Reshaping a helical minibinder for an archaeal KH domain protein

The starting design is an 84-residue minibinder with three helices, all of which touch its target, a KH type-2 domain-containing protein from a Candidatus Lokiarchaeota archaeon. The structures and binding effects described here may be plausible, but they are all computed, and none is measured.

Target sequence: MYLENAEKKNFFQKITIKKQFSNIEIGLYQYFLNKTGFFPKNIIIYNDFIFFFVENENFFSIYRHLPSIRREIKKKKILIIRDEKSLVKLLFSFFPDIYIHDIKIEKNKASNEIQAIICILSFEERGIAIGKDGKYIKAVNDIFNNYIYLQNGKVSIKIKCNLVYLDR

Starting binder: NKELEEIKEEFYDNADVVVYQAAKIIEKKGLNKEEAKQALFDEFERILLKHPEERKPELKELIEELVEIFIEEVEEVVEEFRNQ

The binder's first helix runs through the middle of the site, with Asp16 pairing with the target's Lys89, Val17 resting on its Phe92, and Gln21 and Lys24 hydrogen bonding to the backbone of a target loop. The second helix and the loop after it meet the target from Tyr99 to Ile103, while the third helix lies against the target's Phe60. Each round alters the best design so far, the incumbent, and is compared with it.

Round 1 makes Arg46→Glu and Glu54→Met. The binder's Arg46 hydrogen bonds to the target's Tyr99 and packs against its His101, while Glu54 only grazes the target's Lys8. The variant scores far below the incumbent, with no reliable binding pose. Glutamate is shorter than arginine, cannot donate the same hydrogen bonds, and would bring negative charge near the target's Asp102, so it is the likelier culprit.

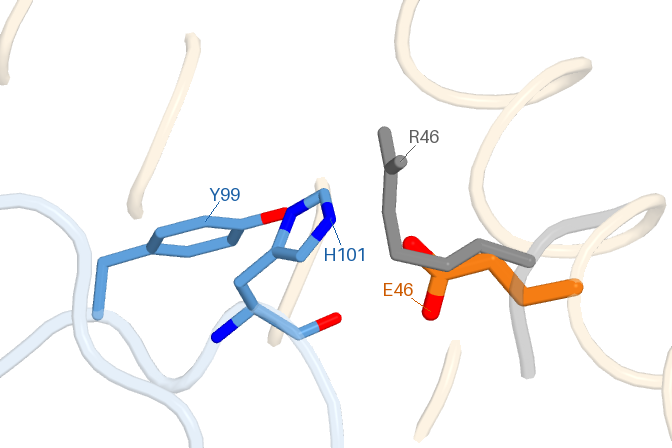
Arg46→Glu overlaid on the incumbent's pose near Tyr99 and His101, with the old side chain gray, the new one orange and target residues blue. These views use one predicted model apiece and draw its polar contacts as dashes; the text counts only contacts that most of the models share.

Round 2 tries Asn14→Pro, Lys28→Phe and Leu48→Ile. Asn14 rests on the target's Phe12, Lys28 forms a salt bridge with its Glu125, and Leu48 has no lasting contact. Predicted binding is far weaker, and the pose becomes uncertain. Proline lacks the backbone hydrogen a helix needs and may distort the first helix, though the loss of the lysine could also matter.

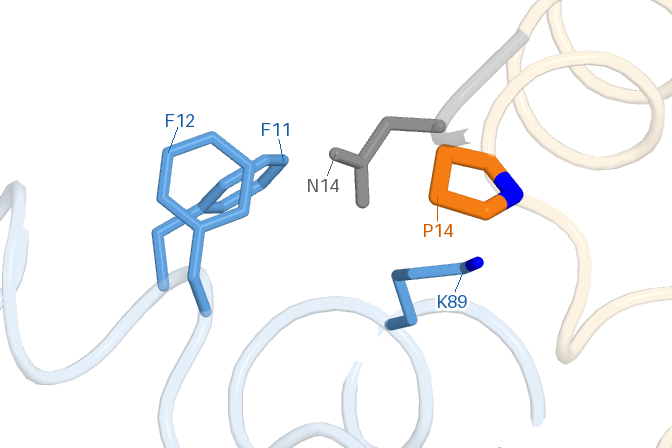
Asn14→Pro overlaid on the incumbent's pose, with the target's Phe11, Phe12 and Lys89.

Round 3 brings Lys50→Phe, Glu53→Asn and Val77→Ile. Lys50 pairs with the target's Asp102 and hydrogen bonds to the backbone of its Ile103. Val77 leans on the target's Phe60, and Glu53 holds nothing steadily. This design falls far below the incumbent and finds no convincing placement. Phenylalanine can make neither of the lysine's polar interactions, which may explain the result.

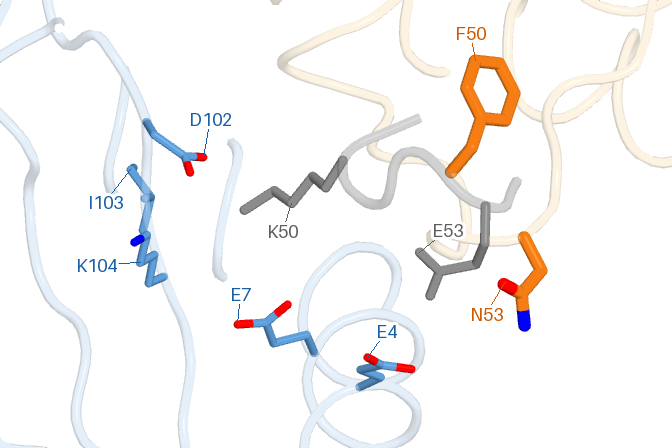
Lys50→Phe and Glu53→Asn overlaid on the incumbent's pose, with the target's Glu4, Glu7, Asp102, Ile103 and Lys104.

Round 4 combines Arg46→Gln, Glu53→Gln, Glu80→Pro and Gln84→Ile. Besides Arg46, the residues in contact are Glu80, which lies on the target's Phe60 and pairs with its Arg64, and Gln84, which touches its Tyr63. The variant is predicted to bind far more weakly, again without a trustworthy pose. Losing the arginine and putting proline into the third helix are both plausible causes.

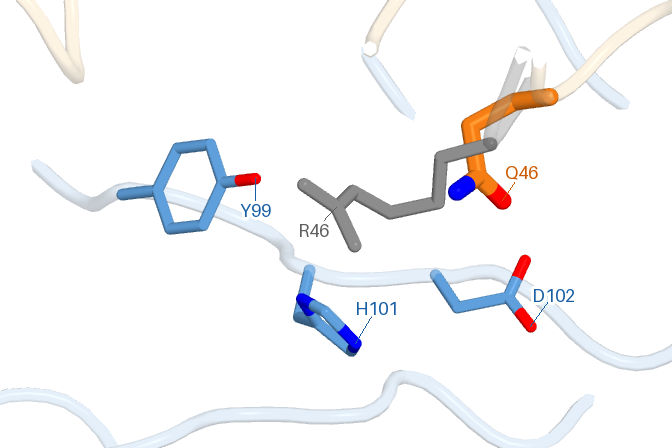
Arg46→Gln overlaid on the incumbent's pose, with the target's Tyr99, His101 and Asp102.

Round 5 makes Tyr20→His, Glu43→His and Arg46→Asn. Tyr20 packs against the target's Phe60 and Arg82, while Glu43, like Arg46, hydrogen bonds to its Tyr99. The result scores far below the incumbent, and its position on the target is unresolved. Three different replacements of Arg46 have now accompanied a lost pose. None is tested alone, but the pattern suggests that this spot needs arginine's reach and hydrogen bond donors.

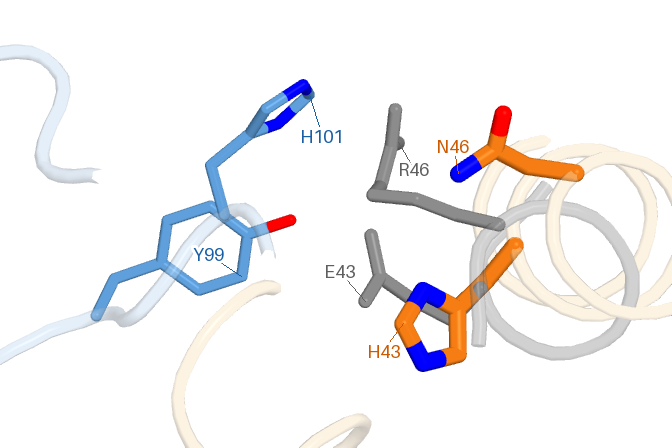
Arg46→Asn and Glu43→His overlaid on the incumbent's pose, with the target's Tyr99 and His101.

Round 6 pairs Asn14→Met with Tyr20→Glu, changing the binder's contact with the target's Phe12 and its contact with Phe60 and Arg82. This variant is predicted to bind far more tightly and becomes the incumbent. Met14 keeps Phe12 and also reaches the target's Val88 and Lys89, as a long, flexible, greasy side chain can. Glu20 trades ring packing for a salt bridge with the target's Arg82. Nearby, the binder's Asp13 gains a salt bridge with Lys89, and its Lys24 adds contacts with the target's Pro96 and Ile98. Both changes seem to suit their surroundings, and their shares cannot be separated.

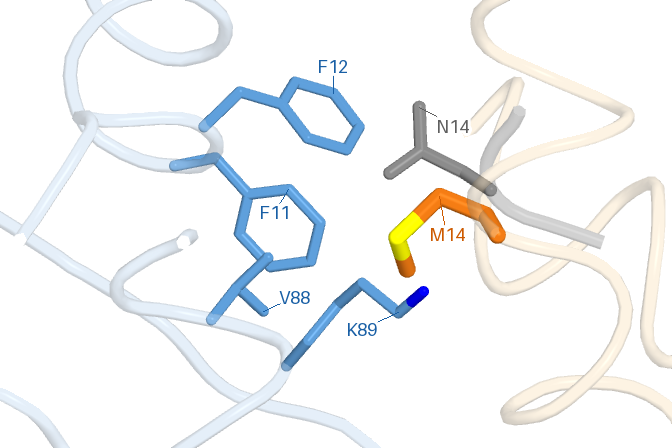
Asn14→Met among the target's Phe11, Phe12, Val88 and Lys89.

Round 7 introduces Ile25→Val, Pro52→Gln and Glu61→Lys. Only Ile25 has a steady contact, against the target's Tyr99. The new design scores above the incumbent, so all three changes carry forward. Val25 still rests on Tyr99, Gln52 brushes the target's Lys8, and Lys61 makes no lasting contact. The gains lie elsewhere: the binder's Glu10 pairs with Lys8, Arg46 hydrogen bonds to His101, and Leu48 meets Phe12, although Lys50 leaves the target's Phe11. Removing the loop proline may let the binder settle differently, but the changed residues offer no direct explanation.

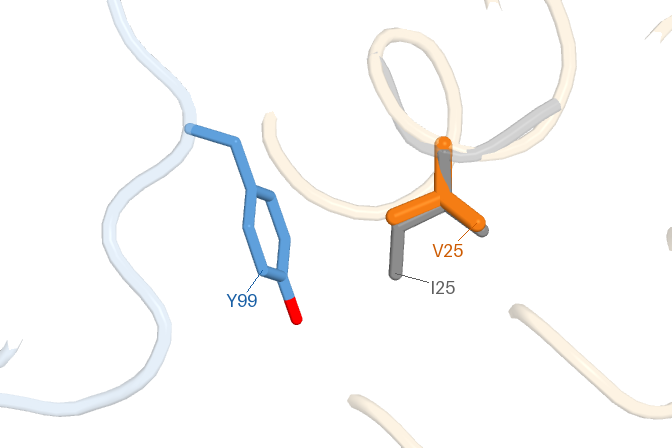
Ile25→Val beside the target's Tyr99.

Round 8 tries Ala39→Phe, Glu43→Ser, Glu76→Lys and Glu80→Phe. Glu43 packs on and hydrogen bonds to the target's Tyr99, Glu80 meets its Phe60 and Arg64, and the other two have no regular contact. Predicted binding is tighter, and this design takes over as incumbent. Phe39 now packs against Tyr99 as Ser43 lets go of it. Phe80 gives up a salt bridge but spreads across the target's Phe60, Tyr63 and Arg64, while Lys76 stays clear. The binder's Lys50 regains Phe11, and its Lys24, Leu48 and Phe81 each lose some packing. The likely benefit comes from setting aromatic rings against two aromatic patches.

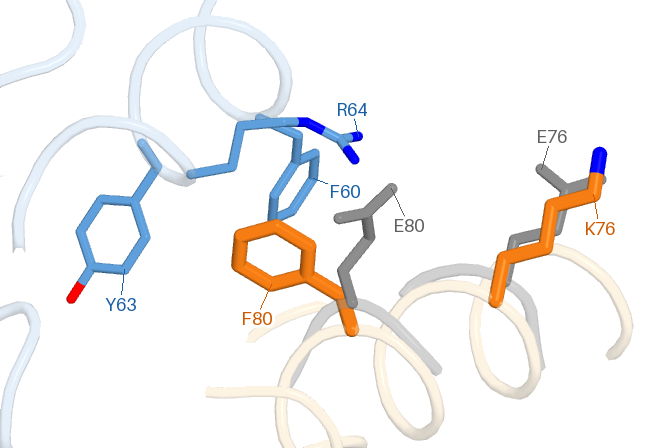
Glu80→Phe and Glu76→Lys, with the target's Phe60, Tyr63 and Arg64.

Round 9 makes Val25→Phe and Glu53→Arg. Val25 touches the target's Tyr99, and Glu53 now sits against the target's Glu4, a meeting of like charges. The variant scores level with the incumbent, which stays. Phe25 adds the target's Leu121 to its contacts, and Arg53 makes a backbone hydrogen bond with Glu4 but no salt bridge. These extra contacts may lie too near the rim to count for much.

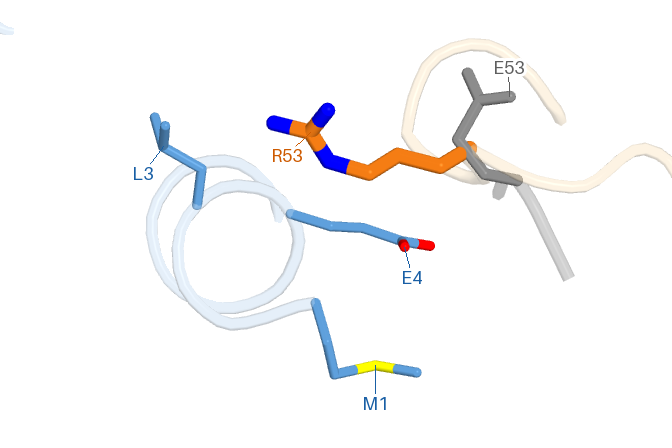
Glu53→Arg near the target's Met1, Leu3 and Glu4.

Round 10 changes three binder residues that have no steady hold on the target, with Glu27→Ala, Lys29→Glu and Arg82→Lys. Predicted binding is essentially unchanged, and the incumbent remains. The replacements also stay out of the interface, which probably explains why they matter so little.

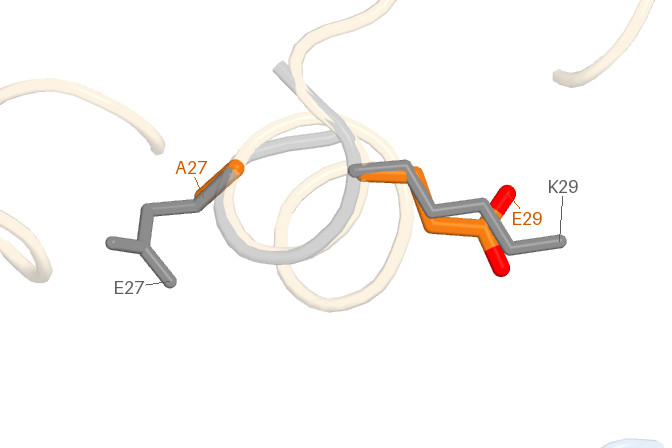
Glu27→Ala and Lys29→Glu, with no target residue near enough to show.

Round 11 brings Met14→Glu, Ile47→Val and Gln84→Glu. Met14 packs on the target's Phe12 and Lys89. Ile47 lightly touches its Phe11, Phe92, His101 and Asp102, and Gln84 skims its Tyr63 and Arg64. The design lands far below the incumbent. Glu14 keeps those packing partners and adds a hydrogen bond to the target's Ser86, Val47 rests on Phe92, and the binder's Glu84 loses touch. Meanwhile the Asp13 salt bridge to Lys89 and an Arg46 hydrogen bond to His101 disappear. Tucking a charge against Phe12 probably costs more than the new bond repays, though the other changes may contribute.

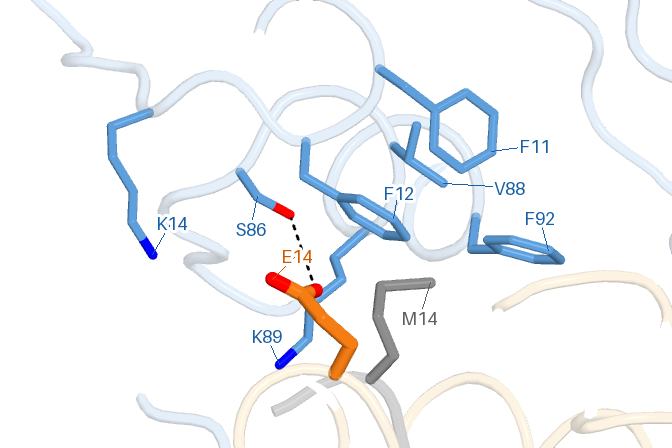
Met14→Glu with the target's Phe11, Phe12, Lys14, Ser86, Val88, Lys89 and Phe92.

Round 12 tests His51→Asn and Glu53→Leu in the binder's loop, where His51 lies against the target's Glu7 and Phe11 and Glu53 against its Glu4. The two designs score about the same, so the incumbent is kept. Asn51 retains Phe11 and Leu53 still touches Glu4. Once again, removing the like-charge pair brings no net gain, which suggests that it costs little.

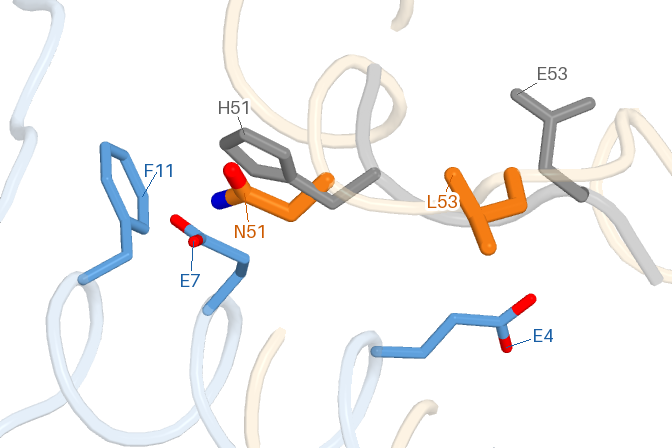
His51→Asn and Glu53→Leu, with the target's Glu4, Glu7 and Phe11.

Round 13 combines Ser43→Gln, His51→Phe, Glu53→Pro and Phe80→Lys. Ser43 has no steady partner, the loop residues sit as before, and Phe80 covers the target's Phe60, Tyr63 and Arg64. The variant is predicted to bind more weakly. Gln43 restores a hydrogen bond to Tyr99, and Phe51 reaches the target's Leu3, Lys8, Phe11 and Phe12. However, Pro53 loses contact, and Lys80 keeps only Phe60. Swapping a broad ring for a positive charge near Arg64 may outweigh the added contacts, and the altered loop could share the blame.

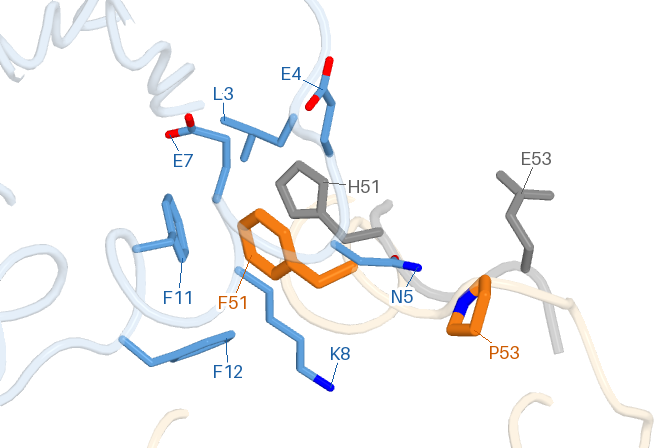
His51→Phe and Glu53→Pro, with the target's Leu3, Glu4, Asn5, Glu7, Lys8, Phe11 and Phe12.

Round 14 makes Glu53→Leu and Ile71→Met. Glu53 adjoins the target's Glu4, and Ile71, in the third helix, has no regular target contact. This pair scores below the incumbent. Neither new residue holds the target, and nearby packing shifts: the binder's Lys50 and His51 pick up Phe12, while Glu10 leaves it and His51 leaves Phe11. Since Leu53 was tolerated alongside Asn51, Met71 may be disturbing the binder's own packing, but the contacts do not settle the cause.

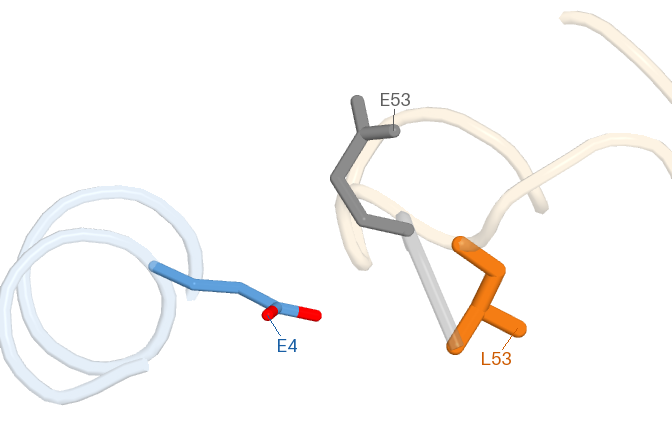
Glu53→Leu beside the target's Glu4.

Round 15 tries Glu10→Leu, Glu20→Tyr and His51→Phe. Glu10 pairs with the target's Lys8 and touches its Phe12, Glu20 pairs with its Arg82, and His51 rests on its Glu7 and Phe11. Predicted binding is weaker than the incumbent's. Leu10 keeps only Phe12, Tyr20 packs on the target's Phe59 and Phe60, and Phe51 shifts to Lys8, packing there and making a backbone hydrogen bond. The new packing apparently does not make up for the lost salt bridges, in keeping with the earlier gain when Glu20 arrived.

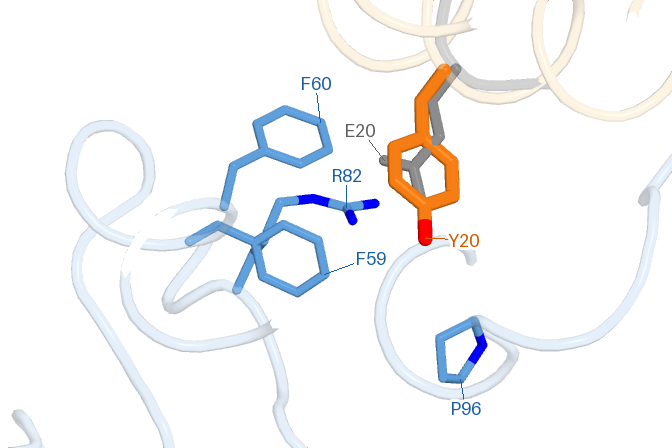
Glu20→Tyr with the target's Phe59, Phe60, Arg82 and Pro96.

The best design overall is the one from round 8, which scores far above the start and has a confidently predicted interface. It carries Asn14→Met, Tyr20→Glu, Ile25→Val, Ala39→Phe, Glu43→Ser, Pro52→Gln, Glu61→Lys, Glu76→Lys and Glu80→Phe.

Final binder: NKELEEIKEEFYDMADVVVEQAAKVIEKKGLNKEEAKQFLFDSFERILLKHQEERKPELKKLIEELVEIFIEEVEKVVEFFRNQ

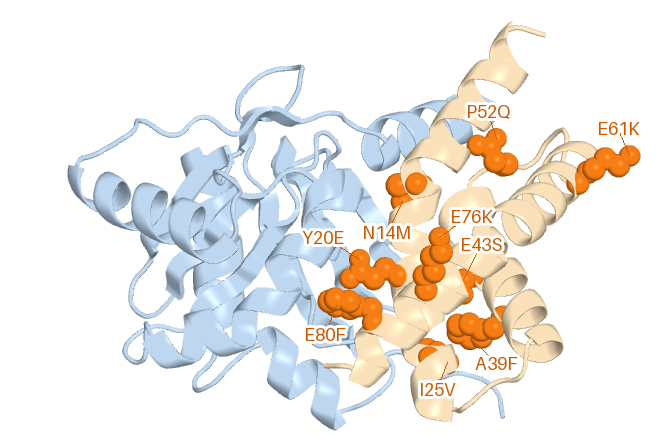
The final complex, with the target pale blue, the binder pale orange and side chains that differ from the start as orange spheres.

Although every change was tested in company, the predictions favor a consistent pattern: nonpolar side chains on the target's aromatic patches and opposite charges at its lysines and Arg82. On the binder's first helix, that means methionine at 14 against Phe12, valine at 17 against Phe92, and acids at 10, 13, 16 and 20 facing Lys8, Lys89 and Arg82. The binder's Gln21 and Lys24, never varied, bond to the backbone of the target's loop. Further along, the predictions favor keeping the binder's Arg46 and Lys50, whose long basic side chains engage the target from Tyr99 to Ile103, and placing phenylalanines at 39 against Tyr99 and at 80 against Phe60 and Tyr63.

They argue against proline in the contacting helices, a charge at binder position 14, a shorter side chain at 46, and exchanging the salt bridges at 10, 20 and 50 for hydrophobic packing. At the rim, phenylalanine at 51 appears only in designs that score lower, and no replacement at 53 brings a predicted gain.